Mutating a nanobody against a bacterial DUF6538 domain-containing protein

The target, possibly one domain of a larger protein: MSKMGRLVRGGNVYYHRASIPADIKDSYPKSEKTFSLKTRDYREAVKLVRVAAVEVDLKFEEHRRKIAGQRLVQQARAVVEAEQRATKT

The starting nanobody: QVQLQESGGGLVQAGGSLRLSCAASGSTISGYFVGWYRQAPGKQRELVAVILSVVTDYADSVKGRFTISRDNAKNTVYLQMDSLRPEDTAVYYCNAFDLDEKSPEYWGQGTQVTVSS

Predicted structure:
Amino acid sequence: MSKMGRLVRGGNVYYHRASIPADIKDSYPKSEKTFSLKTRDYREAVKLVRVAAVEVDLKFEEHRRKIAGQRLVQQARAVVEAEQRATKT
Amino acid sequence: QVQLQESGGGLVQAGGSLRLSCAASGSTISGYFVGWYRQAPGKQRELVAVILSVVTDYADSVKGRFTISRDNAKNTVYLQMDSLRPEDTAVYYCNAFDLDEKSPEYWGQGTQVTVSS
Repeated sequence: MSKMGRLVRGGNVYYHRASIPADIKDSYPKSEKTFSLKTRDYREAVKLVRVAAVEVDLKFEEHRRKIAGQRLVQQARAVVEAEQRATKT
Repeated sequence: QVQLQESGGGLVQAGGSLRLSCAASGSTISGYFVGWYRQAPGKQRELVAVILSVVTDYADSVKGRFTISRDNAKNTVYLQMDSLRPEDTAVYYCNAFDLDEKSPEYWGQGTQVTVSS
């Protein structure tokens, strides 16, 4: 879906709404990224939602890098532990 | 508990430049939406420029002439206005809000920009 698929109307006010991507959903603190754009004007909302969508996607990517870093540390520990066990007789 | 104060407005000849400032007090606005709006007499308020973190966008009528920026150390957002035209004449307001759904929206008092031909 395009960035415009995140623009939703609640009553008379526009919102940004996005589902959390599946690959980070279990570790993300919220079930969706939804907030008011504080405007009733469609043309304003379009500008705001485009800016919001970019920032939200940057935050999702930041979260991905955090998870990837934690997995690399866990993998490194598992290799070290396996090597230590392999050198025992 | 955020207070916004605009400054930098004034009278300028067409083709000239002005820099508007939106200084925030009370709390940092470094993670907020900050927008510049303008309203000419008898017209609806319109969004001119917006910044969130480092991402910006502009009204088509000001692209290439206006630049929004922020200085987080001074808790201030700027609007650099170049190649000013008489149709840019308006009261300019800064607006800020956090992405938190319960956070209020904040407005400054406005600063007048008048562009003479």

The site combines a target helix running from Glu44 to Leu58 with a strand and loop around Lys33 to Lys38. Phe35, Leu37, Leu48, Val51 and Ala52 form a hydrophobic patch, bordered by lysines and glutamates.

All structures and outcomes here are computed, and none has been tested experimentally. Numbering is sequential along each chain, not an antibody scheme. Mutations are always in the nanobody, and each round starts from the template, the best design so far.

Round 1 combines Val50Ile and Ser103Glu. Val50 in CDR2 rests against target Leu48, and Ser103 in CDR3 has a backbone hydrogen bond to target Lys38. The binder is expected to bind less tightly, so the template stays. No reliable pose emerges, though crowding by either larger side chain is plausible.

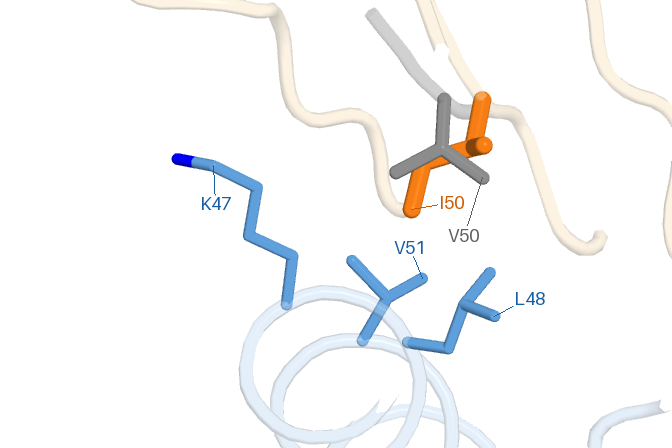
Val50Ile beside target Lys47, Leu48 and Val51, with the old side chain gray, the new one orange and the target blue. Only one of the repeated predictions is pictured each time, with dashes for its possible hydrogen bonds; the text goes by what most predictions agree on, which may be fewer bonds.

Round 2 tries Leu52Val and Leu99His. Leu52 in CDR2 touches target Ala52 and Glu55, while Leu99 in CDR3 lies on target Phe35. Predicted binding comes out far weaker than for the template, and the placement is uncertain. Valine may be too short to reach the helix, or histidine may fit Phe35 poorly.

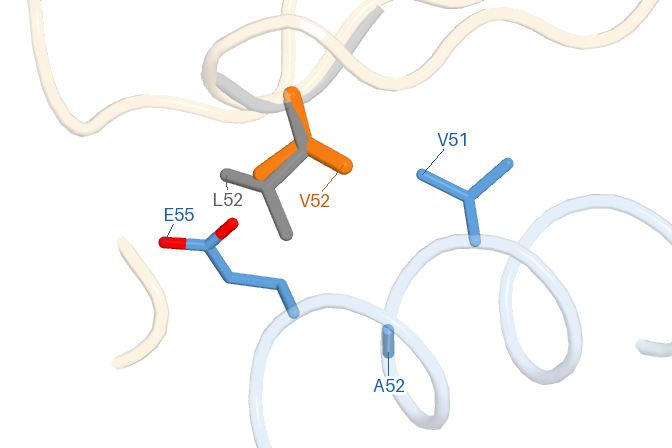
Leu52Val, overlaid on the template's pose, near target Val51, Ala52 and Glu55.

For round 3, consider Thr56Leu and Glu101Leu, at residues that only graze target Val51 and Lys38, respectively. Predicted binding worsens sharply, with no dependable pose. Such light contacts don't explain a loss this large.

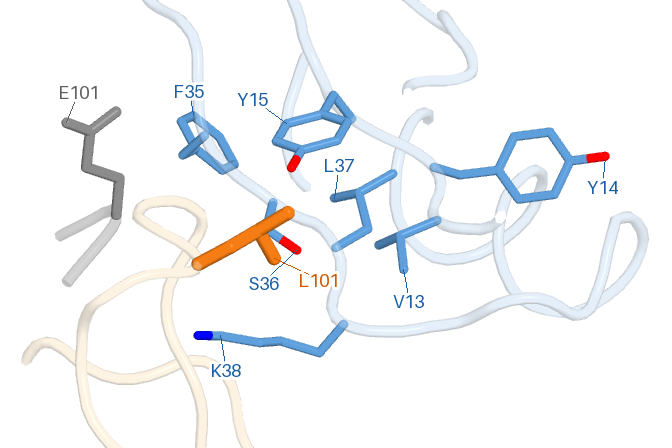
Glu101Leu, overlaid on the template's pose, near target Tyr14, Phe35 and Lys38.

Round 4 brings Val54Thr and Leu99Thr. The binder's Val54 has no lasting contact, and Leu99 sits on target Phe35. The binder is expected to bind much more tightly, and this becomes the template. Thr99 keeps the Phe35 contact, while Thr54 still has no steady partner. Threonine may suit these partly exposed spots by pairing a methyl with a hydroxyl, but the contacts don't show which mutation matters.

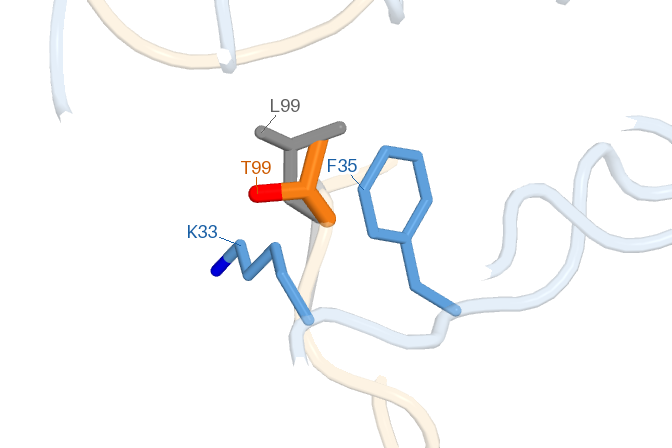
Leu99Thr beside target Lys33 and Phe35.

Round 5 combines Val50Tyr, Leu52Trp and Glu105Asp, whose original residues touch target Leu48, Glu55 and Lys38, in that order. Computed binding comes out far weaker than the template's. The model cannot settle on a pose, perhaps because two large rings overfill the space against the helix.

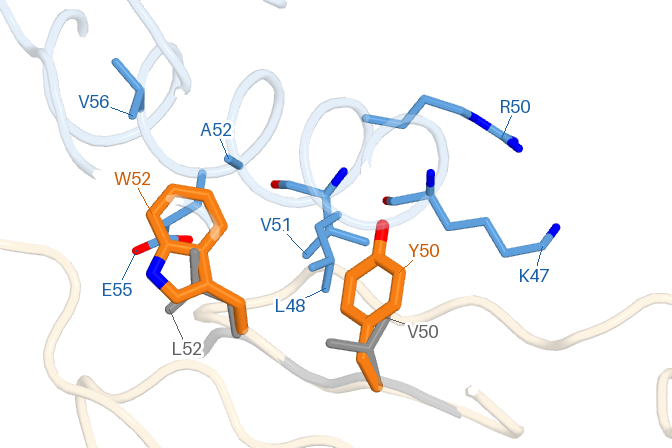
Leu52Trp and Val50Tyr, overlaid on the template's pose, near target Leu48, Val51 and Glu55.

In round 6, consider Phe97Gln, Ser103Gln and Glu105Asp, all in CDR3. Phe97 covers target Leu37 and Lys38, and the other two meet Lys38, Ser103 by its backbone bond. Predicted binding drops steeply, leaving no trustworthy pose. Trading a hydrophobic ring for a polar amide is a likely contributor.

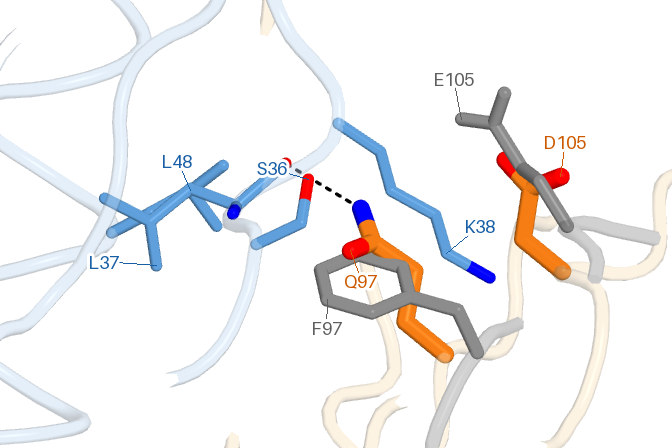
Phe97Gln and Glu105Asp near target Leu37, Lys38 and Leu48.

Round 7 tests Asp57Gly, Tyr58Trp and Thr99Asn. Asp57 forms a salt bridge with target Arg50, Tyr58 has a backbone hydrogen bond to target Lys47, and Thr99 touches target Phe35. The binder is expected to bind far less tightly, and its position is unresolved. Losing either the acid or threonine's methyl could matter.

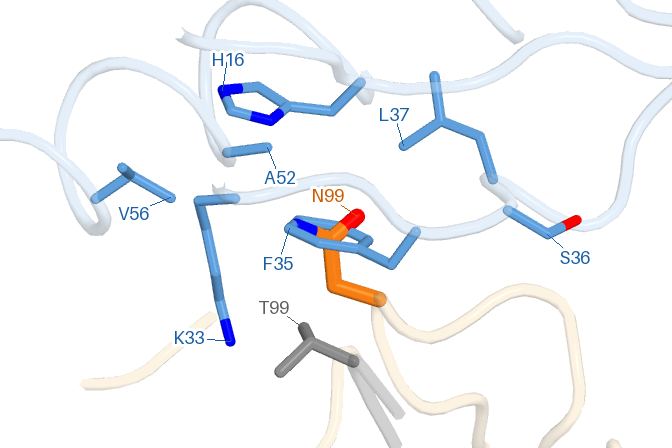
Thr99Asn, overlaid on the template's pose, near target Lys33 and Phe35.

Round 8 pairs Phe33Leu with Ser53Arg. Phe33 in CDR1 spans the target's whole hydrophobic patch, and Ser53 touches target Glu55. Modelled binding comes out much weaker than the template's, without a clear pose. Leucine probably covers less of the patch, and arginine may be too bulky despite the nearby acid.

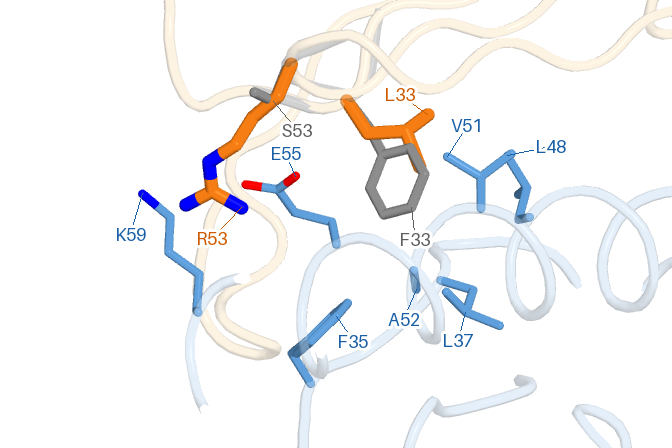
Phe33Leu and Ser53Arg, overlaid on the template's pose, near target Phe35, Leu48 and Glu55.

For round 9, consider Leu52Tyr, Ser53Gly and Glu105Asp. The first two positions touch target Glu55, and the third touches target Lys38. Predicted binding improves, and all three carry forward. Tyr52 reaches target Phe35, Ala52 and Glu55, linking strand and helix. Gly53 only brushes Glu55, but Thr54 now hydrogen-bonds to it twice, once through the backbone. Val50 picks up target Val51, and Asp105 stays on Lys38. Glycine may let CDR2 settle closer while tyrosine fills a gap.

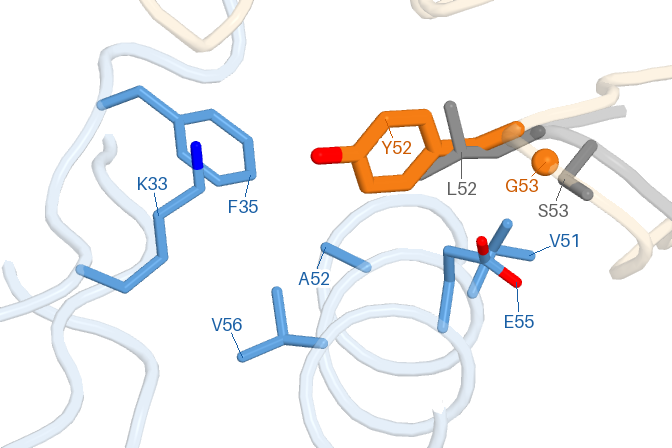
Leu52Tyr and Ser53Gly near target Phe35, Ala52 and Glu55.

Round 10 tries Tyr52Val and Phe97Gln. Both rings touch target Phe35, with Tyr52 also on Ala52 and Glu55, and Phe97 on Leu37 and Lys38. The binder is expected to bind much less tightly. No convincing pose remains, plausibly because so much aromatic packing is gone.

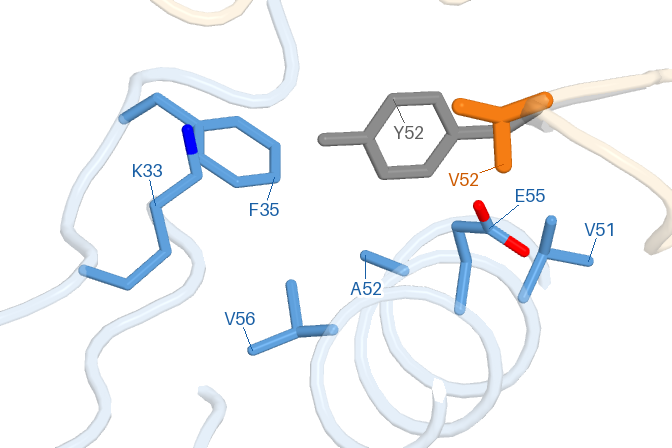
Tyr52Val, overlaid on the template's pose, near target Phe35, Ala52 and Glu55.

Round 11 combines Asp57Glu and Asp105Gly. Asp57 now skims target Lys47 and Val51, while Asp105 rests on target Lys38. Predicted binding comes out far below the template's, with an uncertain pose. Glycine removes an acid beside a lysine, which may hurt, though the longer side chain at 57 could too.

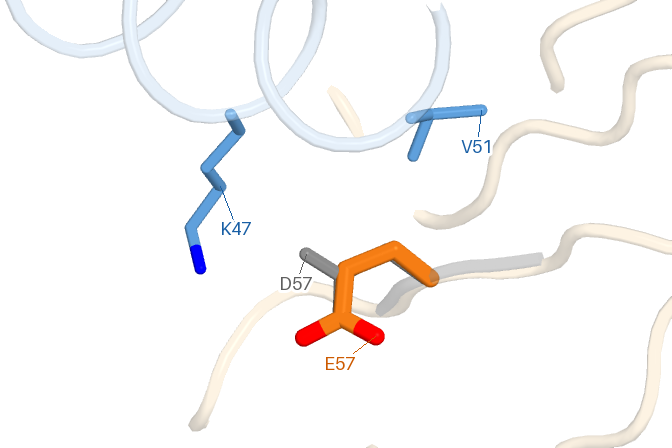
Asp57Glu, overlaid on the template's pose, near target Lys47 and Val51.

In round 12, consider Asp57Phe and Thr99Ser. Asp57 lightly touches target Lys47 and Val51. Thr99 sits on target Phe35 and, in this template, has a backbone hydrogen bond to target Lys33. Computed binding worsens greatly. Phe57 lies against Lys47 and Val51, and Ser99 keeps Phe35 but loses the Lys33 bond. The added packing apparently cannot offset the missing charge, methyl or hydrogen bond.

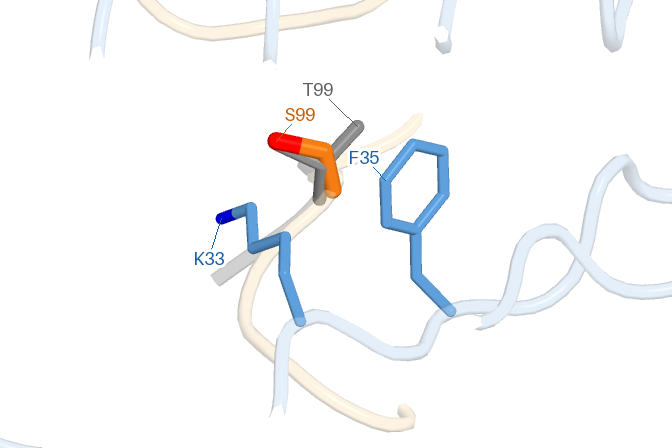
Thr99Ser beside target Lys33 and Phe35.

Round 13 tests Val55Ile and Ser103Arg. Val55 in CDR2 contacts target Val51, Val54 and Glu55, and Ser103 has its backbone bond to target Lys38. The binder is expected to bind less tightly. Yet Ile55 adds target Leu58, Arg103 keeps the bond, and Asp57 gains a salt bridge to target Lys47. The contacts don't account for the loss, although a positive charge near Lys38 may be unwelcome.

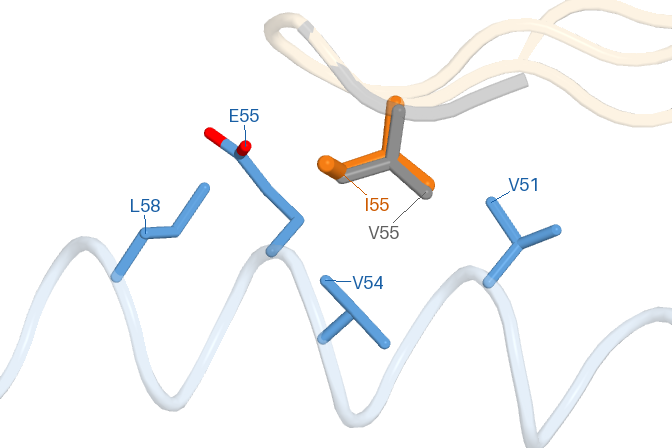
Val55Ile near target Val51, Val54, Glu55 and Leu58.

Round 14 pairs Lys102Thr with Ser103Gly. Lys102 has no stable contact, and Ser103 bonds to target Lys38 through the backbone. Predicted binding comes out stronger, making this the template. Thr102 remains without a steady partner, and Gly103 keeps the bond. Asp57 gains the salt bridge to target Lys47, though the binder's Lys63 also approaches that like charge. Removing a lysine may ease repulsion from the target's lysines, and glycine may relax the loop.

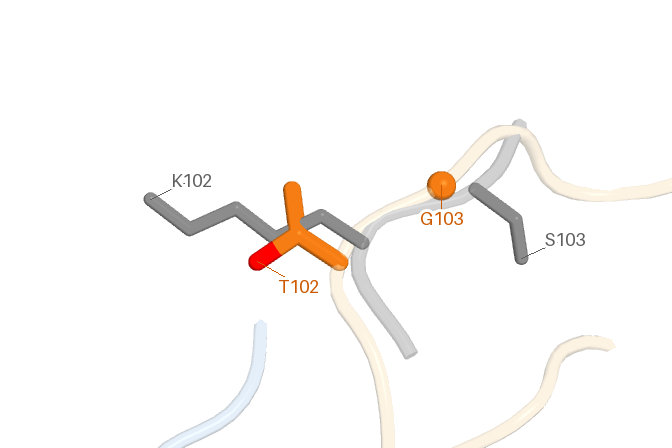
Ser103Gly and Lys102Thr, with no target residue close enough to be drawn.

For round 15, consider Phe33Met and Phe97Asp. Phe33 covers target Phe35, Leu48, Val51 and Ala52, while Phe97 covers target Phe35, Leu37 and Lys38. Modelled binding falls heavily. Met33 only grazes the patch, Tyr52 loses target Phe35, and Thr54 loses its backbone bond to target Glu55. The binder's Asp97, Asp60 and Asp100 gain salt bridges to target Lys38, Lys47 and Lys30, respectively. Exposed ion pairs seem a poor substitute for buried rings.

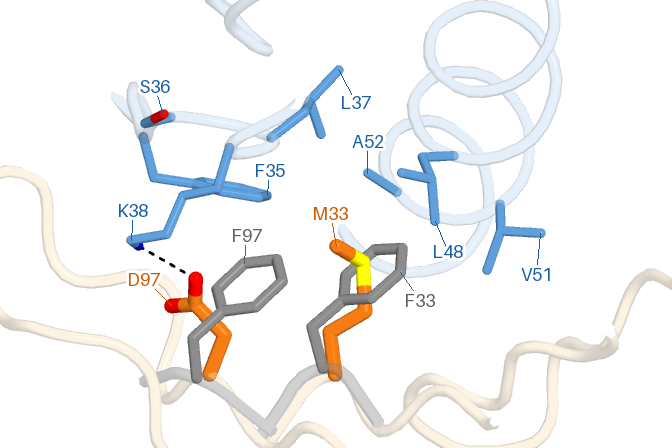
Phe33Met and Phe97Asp near target Phe35, Leu37, Lys38 and Leu48.

Round 16 combines Val55Tyr, Tyr58Glu and Thr99Tyr. Val55 touches target Val51, Val54 and Glu55, Tyr58 bonds to target Lys47, and Thr99 meets target Lys33 and Phe35. The binder is expected to bind far less tightly, with no settled pose. Tyrosine may be too large at 55 or 99.

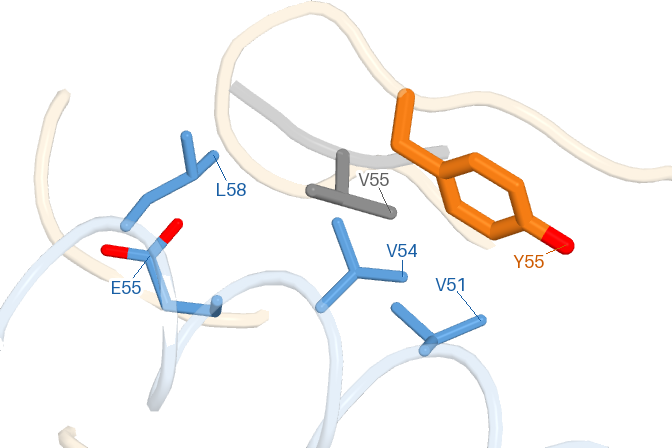
Val55Tyr near target Val51, Val54, Glu55 and Leu58.

Round 17 tries Phe97Met, Thr99His and Gly103Ala. Phe97 lies on target Phe35, Leu37 and Lys38, Thr99 meets target Lys33 and Phe35, and Gly103 bonds to Lys38. Predicted binding comes out much weaker than the template's, and the pose is unreliable. Each change could disturb how CDR3 fits along the strand.

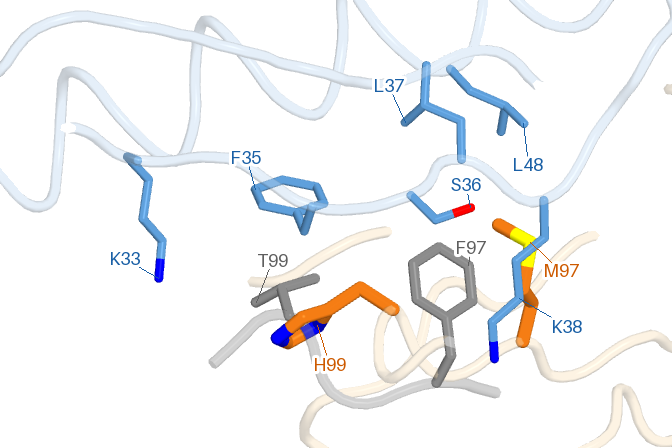
Phe97Met and Thr99His near target Lys33, Phe35, Leu37 and Lys38.

The best design is the one from round 14, carrying Leu52Tyr, Ser53Gly, Val54Thr, Leu99Thr, Lys102Thr, Ser103Gly and Glu105Asp. It has a confidently modelled interface and is predicted to bind far better than the start.

Its sequence: QVQLQESGGGLVQAGGSLRLSCAASGSTISGYFVGWYRQAPGKQRELVAVIYGTVTDYADSVKGRFTISRDNAKNTVYLQMDSLRPEDTAVYYCNAFDTDETGPDYWGQGTQVTVSS

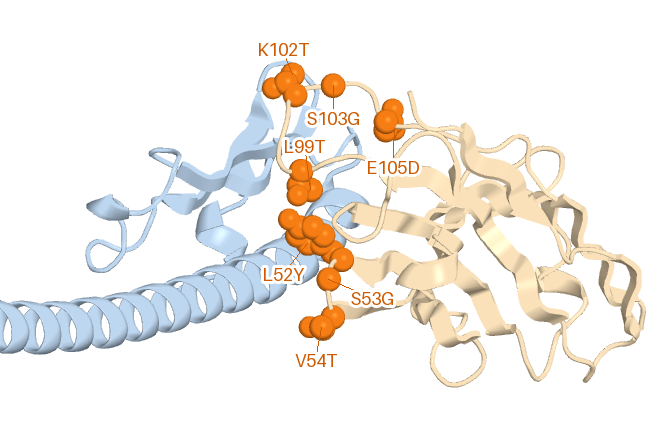
The final complex, with the target pale blue, the binder pale orange and the side chains that differ from the start as orange spheres.

Since mutations always came in groups, no single one is isolated, but the predictions favor a consistent pattern. At the center are the binder's Phe33, Tyr52 and Phe97, three rings that share target Phe35 and cover the surrounding hydrophobic patch. Compact Val50 and Val55 fit against the helix, alongside framework Leu47.

Around the rim, they favor small polar residues: Thr54 bonding to target Glu55, Thr99 against target Lys33 and Phe35, and the aspartates at 57, 100 and 105 facing target Lys47, Lys33 and Lys38. Glycine suits 53 and 103, and backbone bonds from 58 and 103 hold target Lys47 and Lys38. The predictions argue against giving up the central rings, even for salt bridges, against bulk at 50, 55, 99 or 103, and against extra positive charge in CDR3.